An arginine on a helix of the target, hemerythrin from the Bacteroidota/Chlorobiota group, stands out at this site, offering a nanobody both a positive charge to pair with and a long side chain to lie against. All structures and outcomes here are model predictions, and none has been checked by experiment.

Target sequence: MSTPAPNALDVRPLPAGRKLPTALAIFEDLEAGDSFVLVDDSDPTALRTGIEAERPGGVRWVALEEGPPVWSVRVRRRLPE

Starting nanobody: EVQLVESGGGLVQPGGSLRLSCAASGFLLFVFEMSWVRQAPGKGLEWIGRIDIYDTINYNPSLESLVTISRDNSKNTLYLQMNSLRAEDTATYYCARLIHHGLILNSRHYKEVWGQGTTVTVSS

Predicted complex (target, then binder):
Amino acid sequence: MSTPAPNALDVRPLPAGRKLPTALAIFEDLEAGDSFVLVDDSDPTALRTGIEAERPGGVRWVALEEGPPVWSVRVRRRLPE
Amino acid sequence: EVQLVESGGGLVQPGGSLRLSCAASGFLLFVFEMSWVRQAPGKGLEWIGRIDIYDTINYNPSLESLVTISRDNSKNTLYLQMNSLRAEDTATYYCARLIHHGLILNSRHYKEVWGQGTTVTVSS
């Protein structure tokens, strides 16, 4: 029996144009210090760039799995300074 | 502010069809699971169906042959098409954002968002 993955967003089934808006909506719902895991079938650098442009200095990225074929990244909302 | 506004209700003859609309403001519909729910006079809430962020649609099995859910992302609007209406379909119909898409479970109280409802009356 496997433990459910906590706070994971799998964007692989989404059309490319919906990946960033969906990830941002999840990020905006996070409390400070919380995170989710983003799972993608392509290099998430473009998603990272888009999220950081909307929230400069407010996000922390940690690569968990580097693809291909699957990338996983922990996206964390930073605590206020 | 987050808001859902239903429209398209009214009086319809038995056997008729009606399309209800649910316009969202303050958030994008396609990033959340969205549901339709109805309440007949003097009865409890009855779940009609949902559409999730992956465009997967599930219906209450007892209503599946009567209803179709769709979403127009460019208009940020959810729809409920109802066909072959009968008197028992008389109800107030609500669209709702009932759960966040399950991805932020351990640190957040999830707030439901409901519209005001639109009333459908099917007169015999």

Numbering runs sequentially along each chain rather than following an antibody scheme, and all mutations are in the binder. Initially, CDR1 rests on the target helix from R18 to A25, CDR2 meets target D10, P13, L14 and R18, and CDR3 covers target A8, L9, I26, D29 and L30.

## Mutant 1: D55Q

Q: Would swapping the starting design for D55Q improve predicted binding?

A: No, it is a setback. D55 in CDR2 forms a salt bridge with target R18, whereas the mutant cannot be placed confidently. Neutral glutamine probably cannot replace that charge pairing. The start remains the current lead.

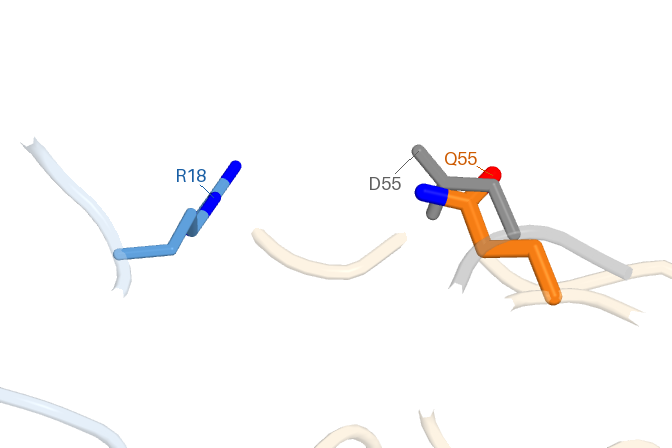
D55Q beside target R18, with the old side chain gray, the new one orange and target residues blue. The close-ups each come from a single predicted structure, whose polar contacts are dashed; the text goes by what most predictions agree on, which may be fewer bonds.

## Mutant 2: S107T and H109P

Q: Does S107T with H109P outperform the current lead?

A: Yes, it is predicted to, and both mutations carry forward. In CDR3, S107 only grazes target E31, and H109, T107 and P109 make no lasting contact. Binder I104 even loses its packing against target I26 and D29, so the contacts do not explain the gain.

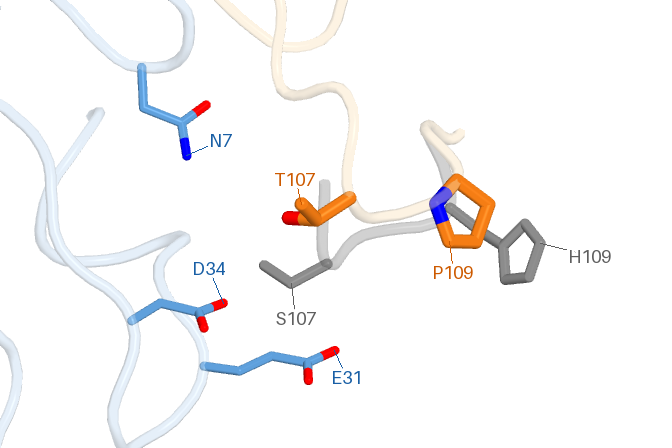
S107T and H109P with target N7, E31 and D34.

## Mutant 3: F30Y

Q: Does F30Y affect modelled binding?

A: It doesn't appear to, and F30 stays. Either ring at this CDR1 position lies against target R18 and P21, suggesting that the added hydroxyl contributes little.

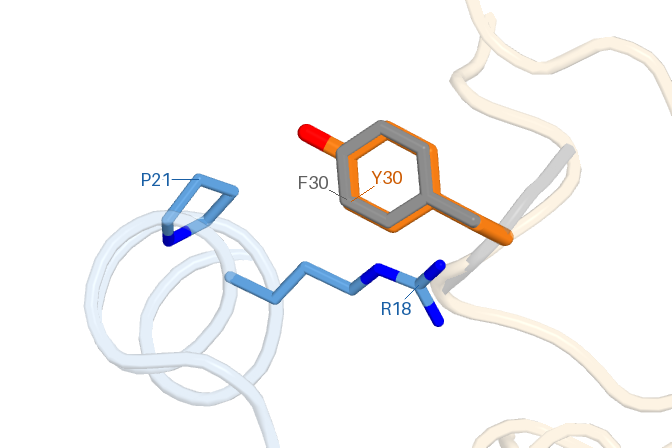
F30Y with target R18 and P21.

## Mutant 4: F32Y

Q: Quick check on F32Y: gain, loss or wash?

A: A predicted gain, and it joins the current lead. F32 in CDR1 has no steady partner, but tyrosine's hydroxyl hydrogen-bonds to target D29, a likely source of the benefit. Meanwhile, binder H100 gives up its own bond to that aspartate, and binder R108 gains a salt bridge with target D34.

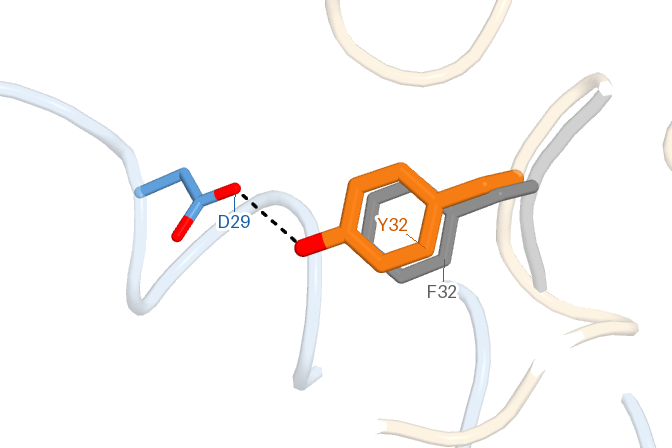
F32Y with target D29.

## Mutant 5: F30W and Y32K

Q: What do F30W and Y32K together do to predicted affinity?

A: They reduce it sharply and are dropped. W30 keeps phenylalanine's contacts with target R18 and P21, while K32 replaces the hydrogen bond to target D29 with a salt bridge. Those contacts leave the loss unexplained. Tryptophan's bulk or the cost of burying lysine's charge could be responsible.

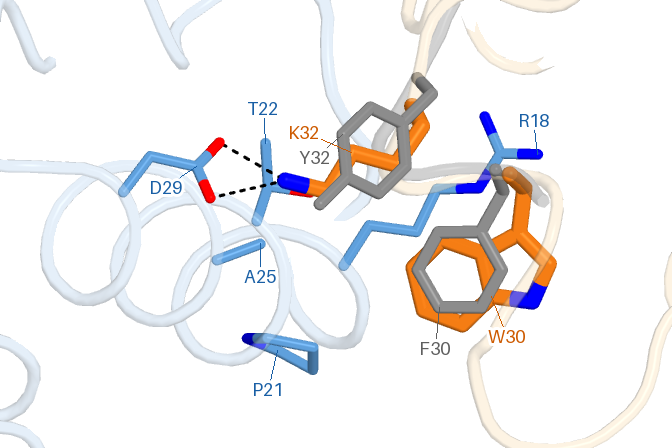
F30W and Y32K with target R18, P21, T22, A25 and D29.

## Mutant 6: L103M

Q: Would adopting L103M improve the current lead?

A: No, it is predicted to be a lateral change, so L103 stays. This CDR3 leucine touches target A8 and I26, while methionine touches A8 and L9. Binder R108 also loses its bridge to target D34. One hydrophobic contact seems to substitute for another.

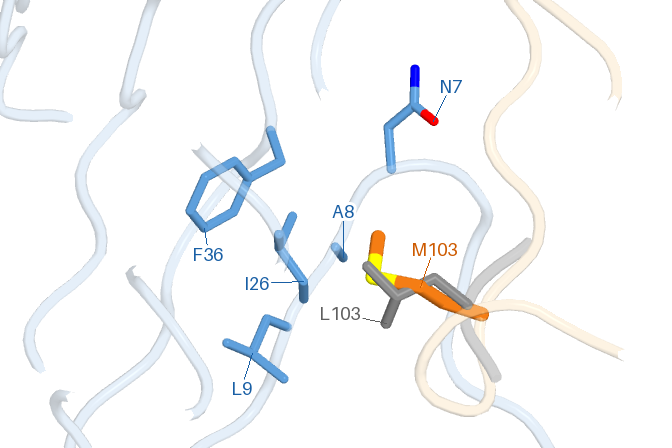
L103M with target N7, A8, L9, I26 and F36.

## Mutant 7: V31L and I53M

Q: Is it fair to say that V31L with I53M outperforms the current lead?

A: No, the pair is predicted to underperform badly and is discarded. V31 in CDR1 nestles against target T22 and A25, and I53 in CDR2 makes a backbone hydrogen bond to target R18. The mutant has no reliable placement. Either longer side chain might crowd the helix.

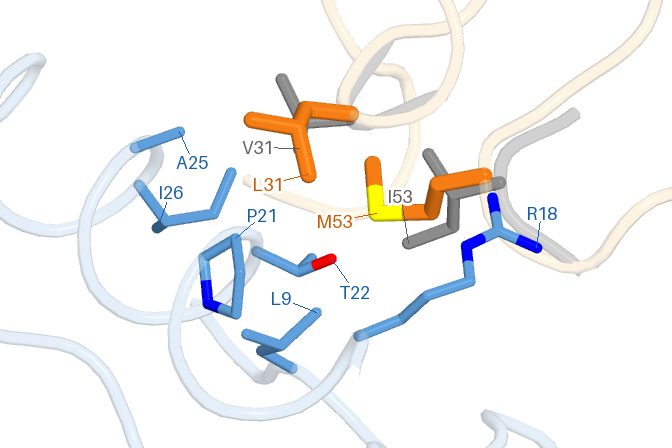
V31L and I53M with target L9, R18, P21, T22, A25 and I26.

## Mutant 8: I53D

Q: Does I53D change how the nanobody binds?

A: It seems to: predicted binding weakens greatly, so I53 stays. Aspartate could in principle keep the backbone bond to target R18, yet no convincing complex emerges. A carboxylate may be poorly tolerated near hydrophobic target L9.

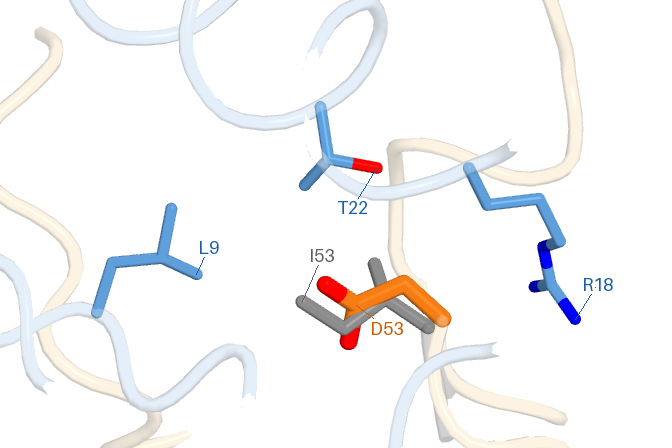
I53D laid onto the earlier design's pose, with target L9, R18 and T22.

## Mutant 9: V31Q and R108D

Q: V31Q plus R108D: gain, loss or wash?

A: A large predicted loss, and neither is kept. In the current lead, V31 contacts target T22 and A25, while R108 in CDR3 bonds to the backbone of target D29 and forms salt bridges with target E31 and D34. The mutant's placement is uncertain. Aspartate may repel those acids, or glutamine may fit poorly against the helix.

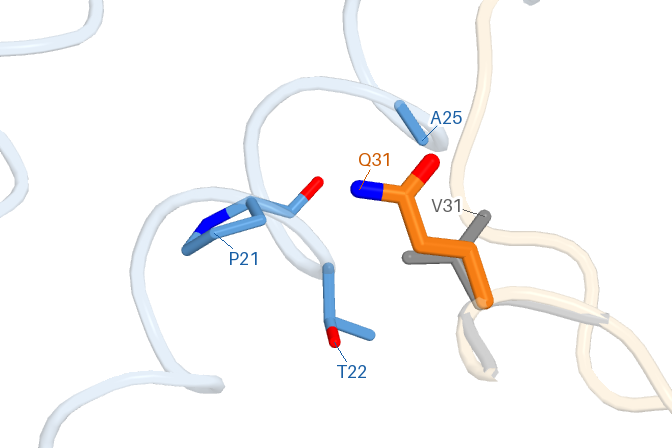
V31Q laid onto the earlier design's pose, with target P21, T22 and A25.

## Mutant 10: V31T

Q: A basic question: what does V31T do to affinity?

A: It is predicted to raise it, and T31 carries forward. Threonine keeps valine's contacts with target T22 and A25 and adds P21, although binder I53 loses its backbone bond to target R18. A similarly compact but more polar side chain apparently suits this spot.

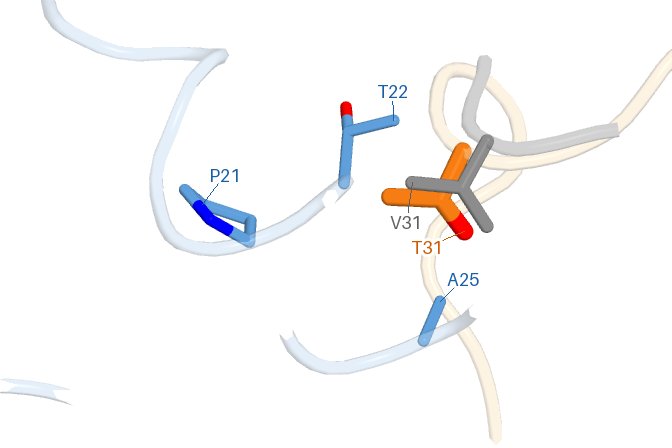
V31T with target P21, T22 and A25.

## Mutant 11: Y32F and Y110I

Q: Would switching to Y32F with Y110I improve predicted binding?

A: No, it is a setback, and both tyrosines stay. Position 32 trades its hydrogen bond to target D29 for packing against target A25. In CDR3, I110 presses on that aspartate, which Y110 only brushes. The lost bond is the likelier cause, given mutant 4, though Y110I may contribute.

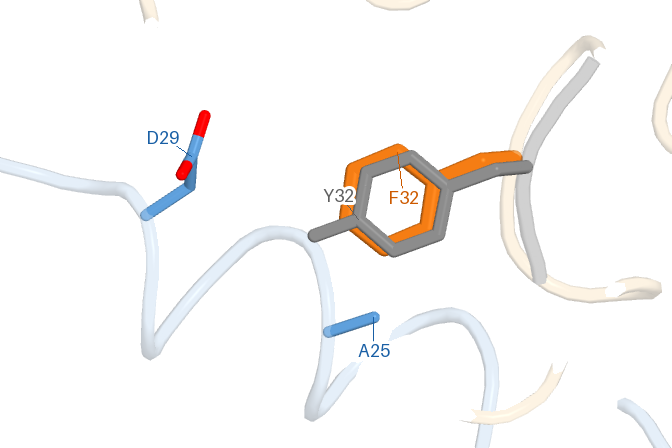
Y32F with target A25 and D29.

## Mutant 12: T107R

Q: Does T107R outperform the current lead?

A: No, predicted performance is on par, and T107 stays. Neither side chain holds a contact with the target, so the added charge apparently goes unused despite nearby acids.

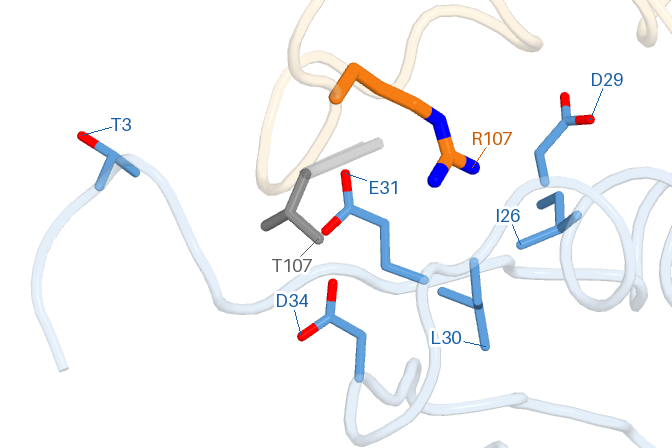
T107R with target T3, I26, D29, L30, E31 and D34.

## Mutant 13: I53D

Q: With T31 now in the binder, does I53D affect binding?

A: It seems to: modelled binding is far weaker, and isoleucine is retained. I53 now only skims target L9, L14, R18 and T22, yet the aspartate mutant again lacks a dependable pose. Even loose contact with a partly hydrophobic surface may make a charge costly.

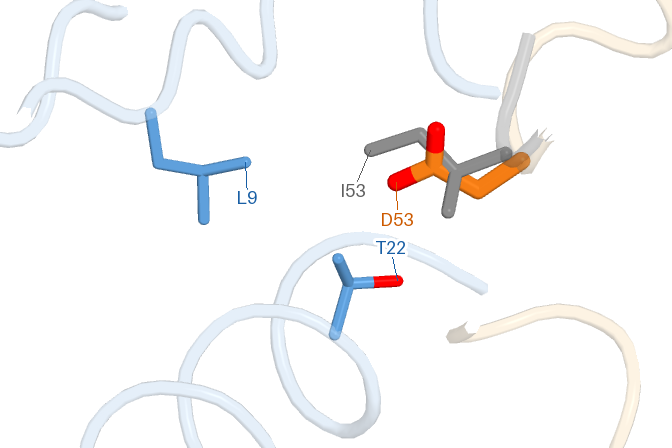
I53D laid onto the earlier design's pose, with target L9 and T22.

## Mutant 14: R108Y

Q: Is R108Y a gain, a loss or a wash?

A: A predicted loss, so R108 stays. Arginine rests against target E31, whereas tyrosine scarcely reaches E31 and D34. A positive side chain probably suits this acidic patch better, and new packing of binder L103 against target I26 does not compensate.

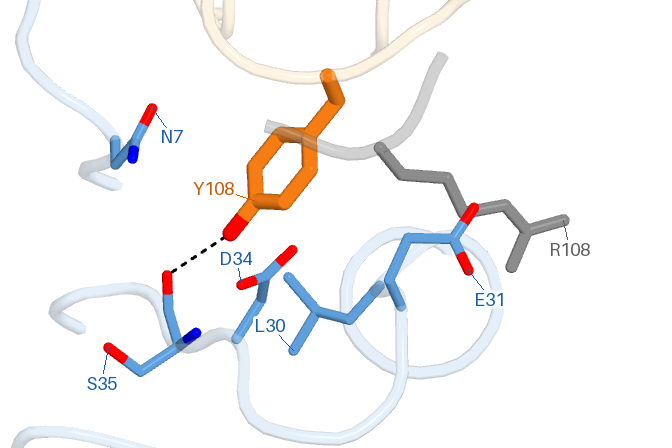
R108Y with target N7, L30, E31, D34 and S35, the old binder laid onto the new pose.

## Mutant 15: F30I

Q: What does F30I do to expected affinity?

A: It reduces it greatly, so F30 stays. Phenylalanine spans target R18 and P21, but isoleucine reaches only R18, and binder T31 loses target A25. Binder I53 and L103 regain contacts with target R18 and L9, respectively, without rescuing the design. A broad, flat ring seems to matter here.

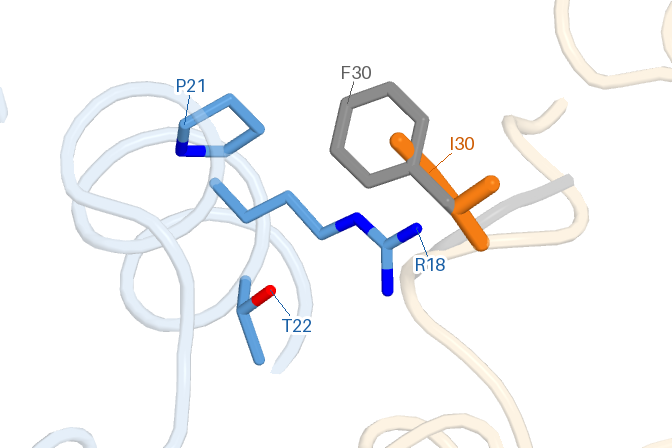
F30I with target R18, P21 and T22.

## Mutant 16: F30Y and Y54F

Q: Would adopting F30Y with Y54F improve the current lead?

A: No, it is a major predicted setback, and neither is kept. Y30 preserves the contacts with target R18 and P21, and binder L103 gains target I26. In CDR2, F54 still lies against target P13 and L14 but lacks tyrosine's hydrogen bond to the backbone of target D10. Since F30Y alone is neutral in an earlier lead, that missing bond is the main suspect.

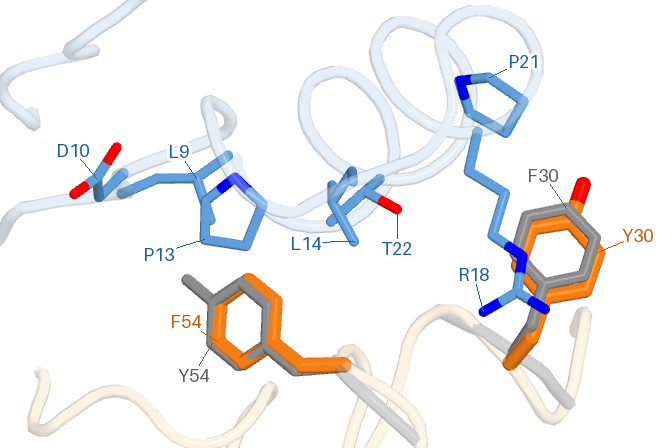
Y54F and F30Y with target L9, D10, P13, L14, R18, P21 and T22.

## What the predictions favor

The best design is mutant 10, carrying V31T, F32Y, S107T and H109P. It ranks far above the start, and its interface is predicted with moderate confidence.

Final sequence: EVQLVESGGGLVQPGGSLRLSCAASGFLLFTYEMSWVRQAPGKGLEWIGRIDIYDTINYNPSLESLVTISRDNSKNTLYLQMNSLRAEDTATYYCARLIHHGLILNTRPYKEVWGQGTTVTVSS

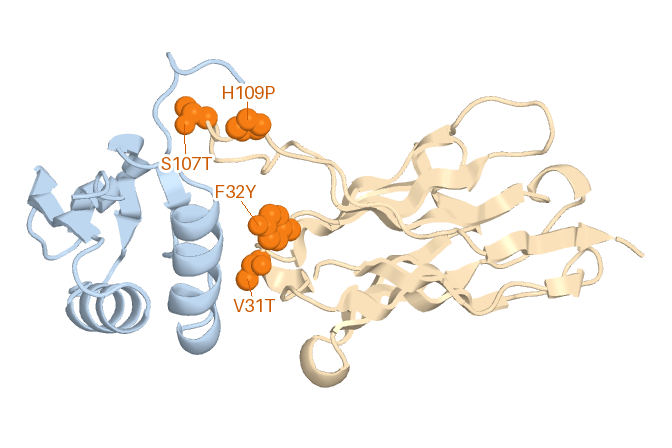
The final complex, with the target pale blue, the binder pale orange and side chains that differ from the start as orange spheres.

Along the target helix, the predictions favor phenylalanine or tyrosine at binder position 30 over target R18 and P21, a compact threonine at 31, and a tyrosine at 32 bonding to target D29. In CDR2, they favor isoleucine at 53, an aspartate at 55 paired with target R18, and probably a tyrosine hydroxyl at 54 for the backbone of target D10.

In CDR3, arginine at 108 is preferred beside target E31. Binder H101 meets target I26 and D29, and binder I104 meets target N7, A8 and I26, though neither position is varied. Binder position 103 tolerates methionine, and 107 tolerates arginine.

The predictions argue against losing the binder's ring at 30, placing an acid at 53, or removing the charge at 55 or 108. Longer side chains at 31, tryptophan at 30 and lysine at 32 also look risky, but that evidence comes only from paired mutations.